User: This site poses a mixed chemical problem. One strand is rich in positive charge, acidic residues sit nearby, and the loops offer mostly glycine, threonine and a little exposed greasy or aromatic surface. A binder has to pair the charges and still find something to pack against. The target is an adhesin from Photorhabdus, perhaps one domain of it, and the binder is an antibody Fv.
Target: MKYSSIAYTIICLMPFYATGAGKLKDVCDGKLIANTSISSINITSNQNGNGPAMNVLVEGKWYDTYLTPGITEGNGVYGLYDMSHNAYLNALEVNICVRLGNLRGIELIYRP
Starting binder: VH: EVKLVESGGDLVKPGGSLKLSCAASGFTFGLYIMSWVRQTPDKRLEWVATIKPLTYKKYYPDSVKGRFTISRDNAKNTLYLQIDSLKSEDTAIYFCARITDDGDGEYWGQGTSVTVSS VL: DIVMTQSPATLSVTPGDRVSLSCRASQTVYKALHWYQQKSHESPRLLIKFASTPESGIPSRFSGSGSGSDFTLSINSVEPEDVGVYYCQNALEYPITFGGGTKLEIK

Structure prediction before any mutation:
Amino acid sequence: MKYSSIAYTIICLMPFYATGAGKLKDVCDGKLIANTSISSINITSNQNGNGPAMNVLVEGKWYDTYLTPGITEGNGVYGLYDMSHNAYLNALEVNICVRLGNLRGIELIYRP
Amino acid sequence: EVKLVESGGDLVKPGGSLKLSCAASGFTFGLYIMSWVRQTPDKRLEWVATIKPLTYKKYYPDSVKGRFTISRDNAKNTLYLQIDSLKSEDTAIYFCARITDDGDGEYWGQGTSVTVSS
Amino acid sequence: DIVMTQSPATLSVTPGDRVSLSCRASQTVYKALHWYQQKSHESPRLLIKFASTPESGIPSRFSGSGSGSDFTLSINSVEPEDVGVYYCQNALEYPITFGGGTKLEIK
């Protein structure tokens, strides 16, 4: 059944794209870096009135995220910290979403 | 009310230096990404510097790297741009902007004018 | 660097016209693209973020569409107050880059 359903497959794909909220690739508001790992993680403390930040090293580049929720981020940054910390400690394979040097999302890859 | 007020623009000679300031009020300055964006006489917009609050990371385009230095004093709610080795290409209106995590400039100052002329 | 190319450079219209402004990125920016309006003697104003999300307080006649490398800002019924220059911005990675702008005029 190679191409016999192309026309109706195209119609079905439109609803599929509208319902992709479960995977990071479908909700990433930046660049997806797939099947990677965190090779280093740190937290910087408050300095000169700046709030603390988490930093992760992935494929030779540092990405950061705030640990103090801003008006635009809500409380999701603590979830990013928890998942990144666990991924580092357990050497898990991850997908990450990055934009402008920020870690926007992390997805732990299923292990059978 | 968020306010950003730039100052320090001047007429300067090539090779000179200038320090721009941006006074911020109406928000917790130390929690926000701040940037400088310039508008050249032909109305083009060019980003020239960003400083992040969390890592203190600084970013510059290659056209100004090594000559421009962005800094902040969170105790004074003030953003700075030190401009060294001024060139005629640096003639522009320099805007201070508050940048969201999404990379958009949601608040801009009125701008300060820098003219580099012999 | 991601080069942002806008067309047309100038657009002369009559009030009530539907118009479309084009922005093309030299490589994919996914949906990480913002639109700004700058009126004469003013600072830029954010209109649309992430290609299609209007900023709070923006009139409903403004809309954005596109993803990847081709983006459109639409004004479905131009008003005289819409005169100005419109810029698109790459928001995916540094360096942050802007398009050259599209000037909107009333004929």
Numbering runs sequentially along each chain, with H: and L: marking the binder's chains. What does the starting interface look like?

Expert: Everything here, structures and binding effects alike, is a computational prediction; no laboratory measurement stands behind it. In the starting model, H:K52 forms a salt bridge with target D64, while H:D102 pairs with target R99 and R104 but sits near target D29, a like charge. H:P53 and H:L54 lie against target Y66. On the light chain, L:Y30 covers target G30 and K31, L:F50 meets target D29 and R99, and L:L92 and L:Y94 reach target G30 and L100.

User: Take H:Y59F, in CDR-H2. The tyrosine only grazes target G101, and the mutation removes its hydroxyl. Worth it?

Expert: Not for binding; no real change is predicted, and the parent sequence stays. F59 has no steady target contact, though H:D101 gains a hydrogen bond to target T72. The old contact was probably too slight for the hydroxyl to matter.

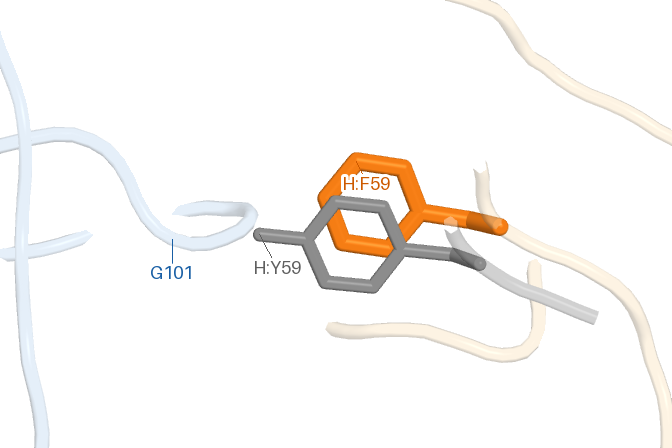
Close-up of H:Y59F beside target G101, with the old side chain in gray, the new one in orange and the target's residues in blue. These views use one predicted model apiece and draw its polar contacts as dashes; only those that persist from model to model count as bonds in the text.

User: Next, a double mutant: H:D102S in CDR-H3 with L:Y94D in CDR-L3. D102 pairs with target R99 and R104, and also makes a backbone hydrogen bond to R99. Y94 lies against target L100. Keep it or drop it?

Expert: Drop it; binding is predicted to suffer. The model settles on no reliable pose, so there are no new contacts to read. Serine cannot form the salt bridges, and aspartate offers L100 no aromatic surface, so either loss could contribute. The pair doesn't say which matters more.

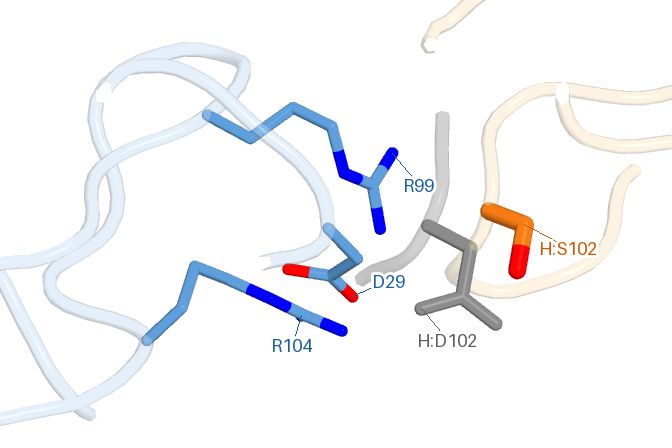
Close-up of H:D102S near target D29, R99 and R104.

User: Now H:Y56D with L:E93T. Y56, in CDR-H2, lightly touches target N50, and E93, in CDR-L3, lightly touches target L100. What is the binding consequence?

Expert: Reduced binding, by prediction, so the parent sequence stands. The modelled pose is again too uncertain to describe. Threonine gives up a negative charge close to a basic strand, which may hurt, but the two mutations can't be separated here.

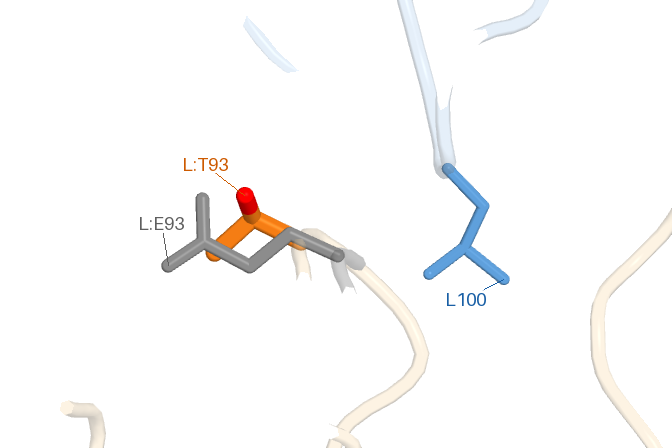
Close-up of L:E93T near target L100.

User: What about L:Y94K alone? It swaps the ring against target L100 for a long, positively charged chain. Worth it?

Expert: Probably not; binding is predicted to fall a long way, and the mutant is set aside. No dependable pose comes with it. Lysine likely makes a poor partner for a greasy leucine, because its charge prefers water or an acid.

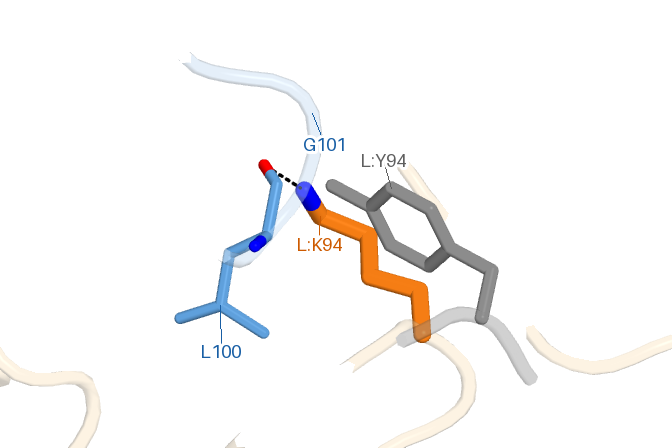
Close-up of L:Y94K near target L100 and G101.

User: Consider H:P53N together with L:L92F. P53 rests against target Y66. L92 covers target G30 and shares a backbone-to-backbone hydrogen bond with target L100. Would you keep this mutant?

Expert: No, drop it; weaker binding is predicted. The new contacts can't be read with confidence. Asparagine is more polar than proline and phenylalanine is bulkier than leucine, but nothing here shows which mutation does the damage.

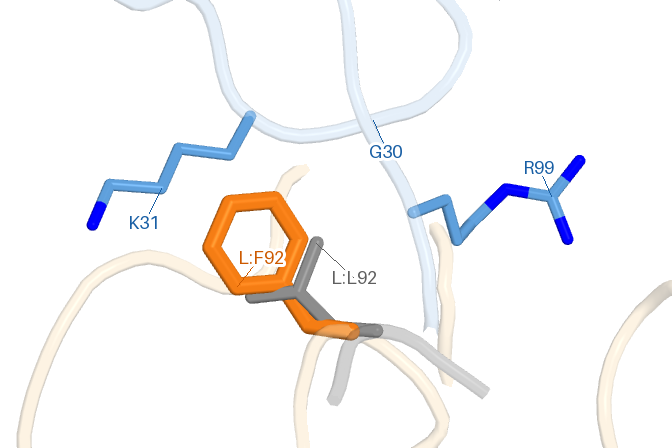
Close-up of L:L92F near target G30, K31 and R99.

User: Then H:L31D with H:K52R. L31, in CDR-H1, has no steady target contact, while K52 holds the salt bridge to target D64. Arginine keeps the positive charge. How does binding respond?

Expert: Reduced binding is predicted, and the parent sequence is unchanged. The pose is unreliable, so whether R52 still reaches D64 is unknown. The new aspartate may be unwelcome near an acidic residue such as D64, but that is only a guess from charge, and the arginine could equally be at fault.

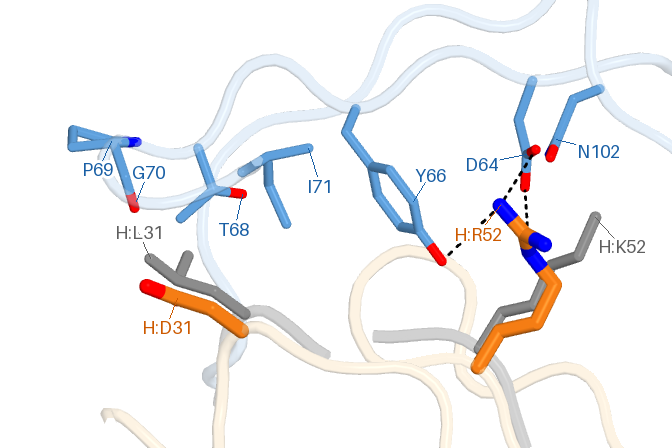
Close-up of H:K52R and H:L31D, with target D64, Y66, T68, P69, G70, I71 and N102 drawn.

User: Back to L:Y94, this time as L:Y94S. The ring against target L100 gives way to a small, polar, uncharged side chain. Worth it?

Expert: Probably not; a fall in binding is predicted, and the mutant goes no further. No trustworthy pose emerges. Serine is probably too small and too polar to cover the leucine as tyrosine does.

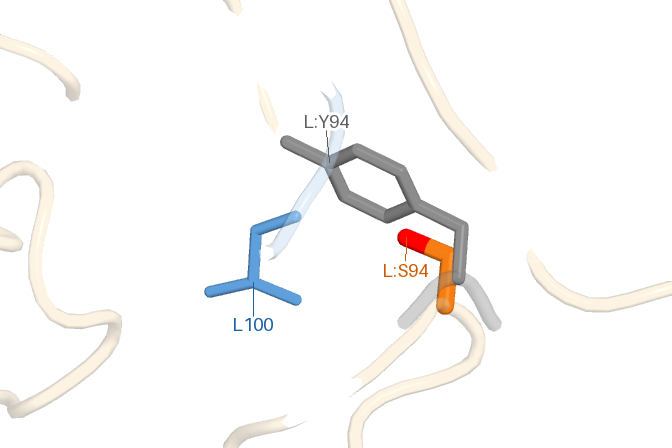
Close-up of L:Y94S near target L100.

User: Another pair: H:Y56H and L:Y30A. Y56 brushes target N50, and L:Y30 covers target G30 and K31. Keep or drop?

Expert: Either way; predicted binding hardly shifts, so the parent sequence remains. H56 lies against target N48 and N50 and hydrogen-bonds to N50, while A30 only skims target G30. H:D102 also comes to rest against target R99. The polar histidine may offset the lost tyrosine contact, though the pair can't prove it.

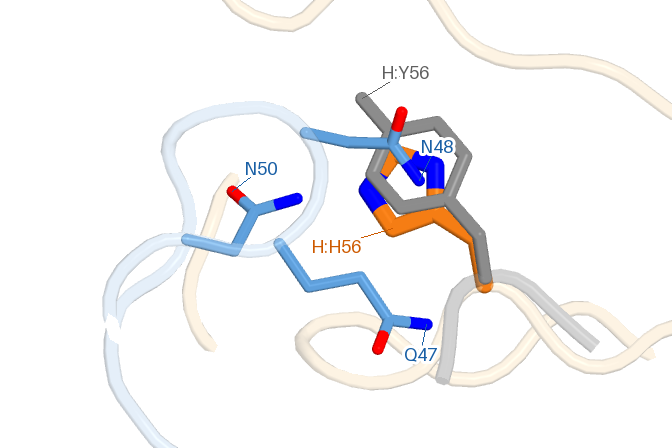
Close-up of H:Y56H near target Q47, N48 and N50.

User: And L:Y94T? Threonine is polar like serine but carries an extra methyl group to set against target L100. What does it do to binding?

Expert: Reduced binding, according to the prediction; the parent sequence is kept. Its pose is too doubtful to give contacts. The extra methyl seems a poor substitute for an aromatic ring against L100.

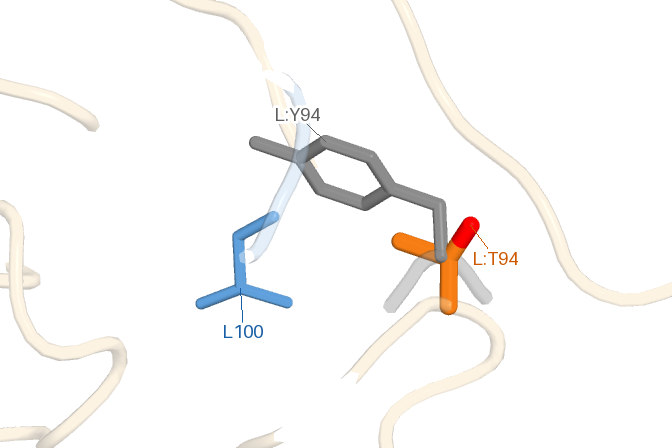
Close-up of L:Y94T near target L100.

User: Now L:E93Y on its own. The glutamate makes only slight contact with target L100, and the mutation trades its charge for a large aromatic ring. Worth it?

Expert: Probably not; a large loss of binding is predicted, and the mutation is not carried forward. The model offers no firm pose. As with threonine here, the negative charge beside a basic strand is gone, which may be part of the cost.

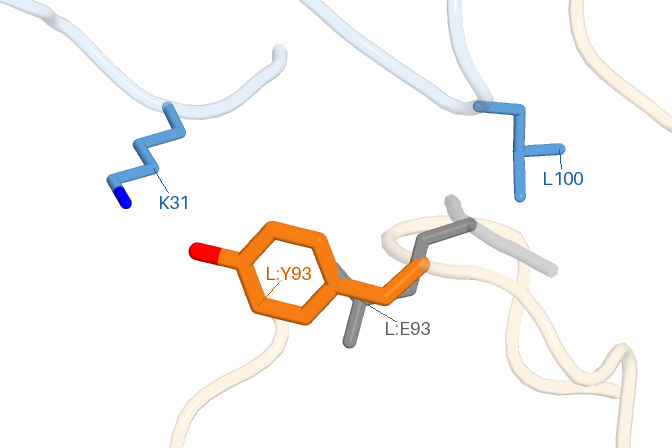
Close-up of L:E93Y near target K31 and L100.

User: Try H:K52S with H:T55R. K52 holds the salt bridge to target D64, and T55 lightly touches target A53 and D64. The positive charge in effect moves along CDR-H2. Would you keep it?

Expert: It makes little difference; binding is predicted to stay about level, and the parent sequence stays. The whole pose shifts. S52 lightly touches target N50 and Y66, R55 does the same with N48, G49 and N50, and H:Y56 gains a backbone hydrogen bond to N50. The new pose may make up for the lost salt bridge.

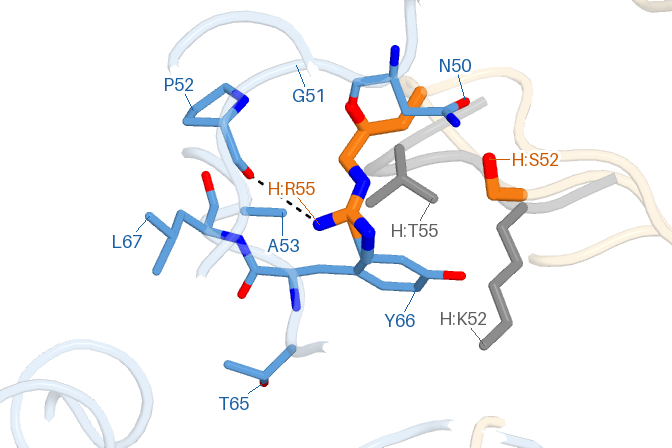
Close-up of H:T55R and H:K52S, the old binder laid onto the new pose, with target N50, G51, P52, A53, T65, Y66 and L67 drawn.

User: Next is H:L54F, in CDR-H2. The leucine lies against target Y66, and the mutation replaces it with an aromatic ring. What happens to binding?

Expert: Enhanced binding is predicted, so this mutant becomes the parent sequence. F54 touches both Y66 and T68, and its backbone hydrogen-bonds to the backbone of target G51. The larger aromatic surface probably suits the tyrosine.

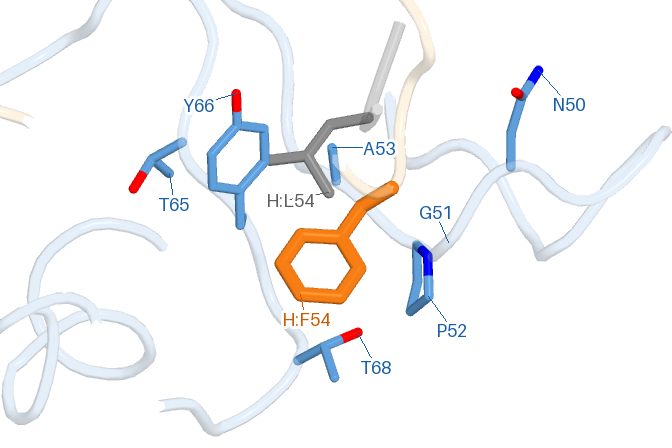
Close-up of H:L54F near target N50, G51, P52, A53, T65, Y66 and T68.

User: On that parent, consider H:D101L in CDR-H3. D101 makes a backbone hydrogen bond to target R99. The mutation removes a negative charge near basic residues and adds a greasy side chain. Worth it?

Expert: Probably, yes; a gain in binding is predicted, and L101 joins the parent sequence. The backbone bond to R99 survives, and the leucine now lies against target N102 and R104. H:K52 gains a hydrogen bond to N102, and L:A91 a backbone one to R99, while H:D102 loses its bonds to R99. The added side-chain packing may outweigh the lost charge.

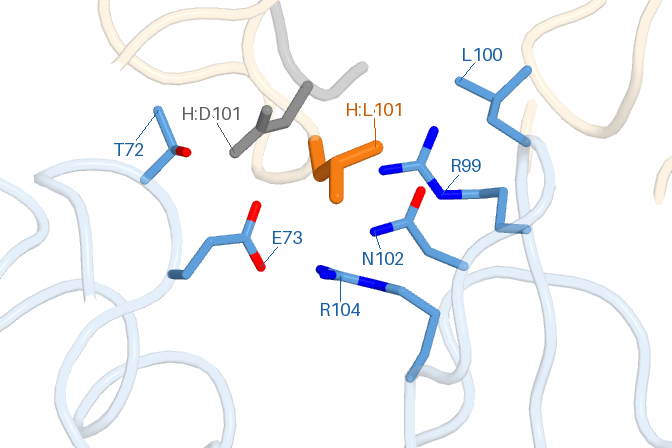
Close-up of H:D101L near target T72, E73, R99, L100, N102 and R104.

User: Now H:F54Q with H:Y59K. F54 lies against target G51, Y66 and T68, whereas Y59 has no steady target contact. Keep or drop?

Expert: Neither choice matters much for predicted binding, so the parent sequence stays. Q54 keeps the same neighbors and adds a hydrogen bond to T68; K59 still finds no steady contact. H:K52 loses a side-chain hydrogen bond to the backbone of target L100. Glutamine's polar group may make up for the missing ring.

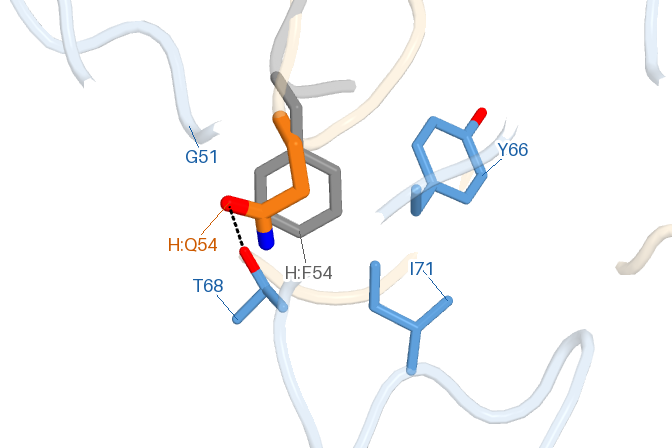
Close-up of H:F54Q near target G51, Y66, T68 and I71.

User: What if L101 is cut back, as H:L101A? The leucine lies against target N102 and R104 and makes the backbone bond to R99. What is the consequence for binding?

Expert: Greatly reduced binding is predicted, and L101 is retained. A101 touches target T72 instead. H:D102 regains its salt bridge and backbone bond to R99, yet H:K52 loses N102 and L:A91 loses R99. Alanine is probably too short to replace the leucine's packing, and the regained charge pair doesn't appear to compensate.

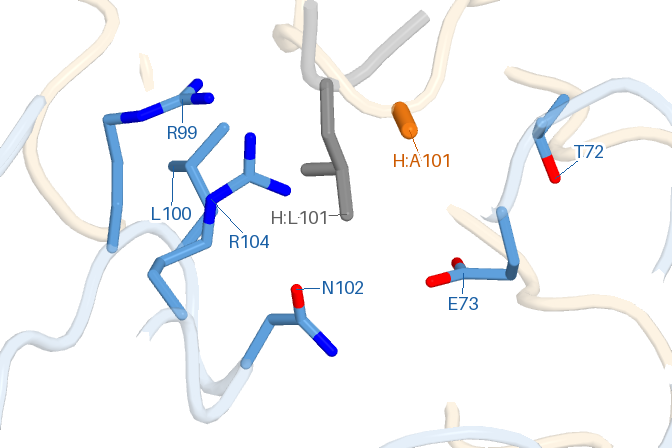
Close-up of H:L101A near target T72, E73, R99, L100, N102 and R104.

User: Then a pair of glutamines: H:P53Q and L:A91Q. P53 lies against target Y66, and L:A91, in CDR-L3, makes a backbone hydrogen bond to target R99. Worth it?

Expert: Probably, yes; better binding is predicted, and both mutations enter the parent sequence. Q53 still covers Y66 and adds a hydrogen bond to it. Q91 keeps the backbone bond to R99 and gains another. Glutamine can both pack and hydrogen-bond, which may suit both spots, but the credit can't be divided between them.

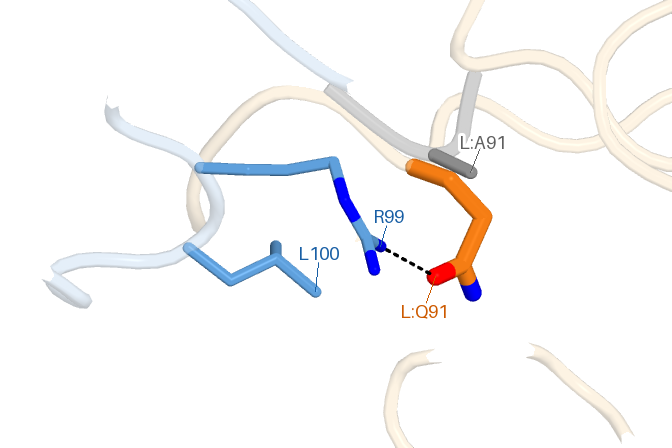
Close-up of L:A91Q near target R99 and L100.

User: Now L:Y30K, in CDR-L1. The tyrosine covers target G30 and K31, and the mutation puts a positive charge there. Would you keep it?

Expert: Drop it; binding is predicted to suffer badly. K30's side chain does hydrogen-bond to the backbone of target G30, and H:T55 picks up a hydrogen bond to D64, but H:F54 loses G70 and H:T55 its backbone bond to G51. Two lysines facing each other probably repel.

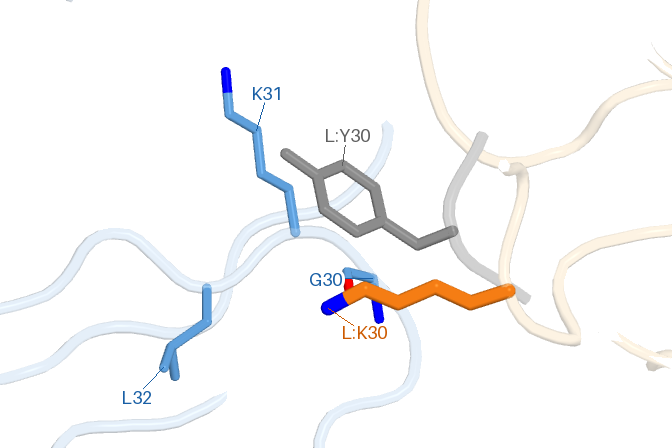
Close-up of L:Y30K near target G30, K31 and L32.

User: Finally for CDR-H2, H:F54G. The phenylalanine now lies against target Y66, T68, P69 and G70, and glycine removes the side chain entirely. What does that do?

Expert: Roughly unaltered binding is predicted, and the parent sequence keeps F54. G54 has no steady target contact. H:Q53 trades its hydrogen bond with Y66 for one with target E73, and H:K52 loses its salt bridge to D64. The contacts don't explain why so much can go at so little predicted cost.

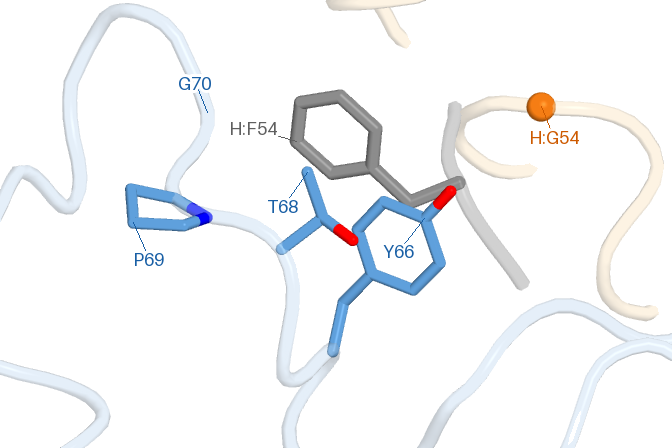
Close-up of H:F54G near target Y66, T68, P69 and G70.

User: Which sequence comes out best, and how does it differ from the start?

Expert: The best is the parent sequence carrying H:P53Q, H:L54F, H:D101L and L:A91Q. It is predicted to bind far better than the starting design, with a confidently modelled interface, though whether it really binds is unknown.
Final binder: VH: EVKLVESGGDLVKPGGSLKLSCAASGFTFGLYIMSWVRQTPDKRLEWVATIKQFTYKKYYPDSVKGRFTISRDNAKNTLYLQIDSLKSEDTAIYFCARITLDGDGEYWGQGTSVTVSS VL: DIVMTQSPATLSVTPGDRVSLSCRASQTVYKALHWYQQKSHESPRLLIKFASTPESGIPSRFSGSGSGSDFTLSINSVEPEDVGVYYCQNQLEYPITFGGGTKLEIK

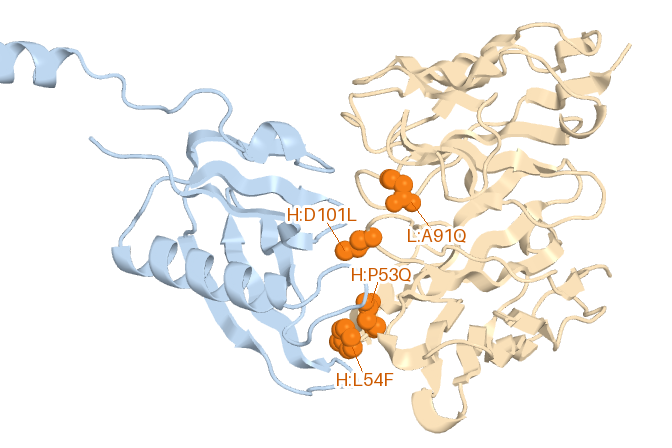
The whole final complex, with the target in pale blue, the binder in pale orange and the side chains that differ from the start as orange spheres.

User: So what does this target want from a binder?

Expert: The predictions favor an aromatic side chain at L:94 against target L100: serine, threonine and lysine each lose there alone, and aspartate loses in a pair. At H:101 they favor a leucine-sized greasy side chain beside target N102 and R104, since both aspartate and alanine rank lower. At L:30, avoid a positive charge facing target K31; tyrosine is the safe choice, although alanine holds level when paired with H:Y56H.

At L:93, keeping glutamate is favored. Tyrosine is costly alone, and threonine loses in a pair.

CDR-H2 is more forgiving. Phenylalanine at H:54 improves on leucine against target Y66, yet glutamine, tested with H:Y59K, and even glycine later come out level, so the ring helps without being essential. Lysine at H:52 suits target D64, but serine is tolerated alongside H:T55R, so that salt bridge isn't strictly required either.

Glutamine at H:53 and L:91 is favored as a pair, reaching target Y66 and R99. An acid at H:102 makes sense near target R99 and R104, but its replacement was never tested alone. Overall, the predictions favor matching greasy surface first at L:94 and H:101, adding polar groups that can also pack, and keeping new positive charge away from K31.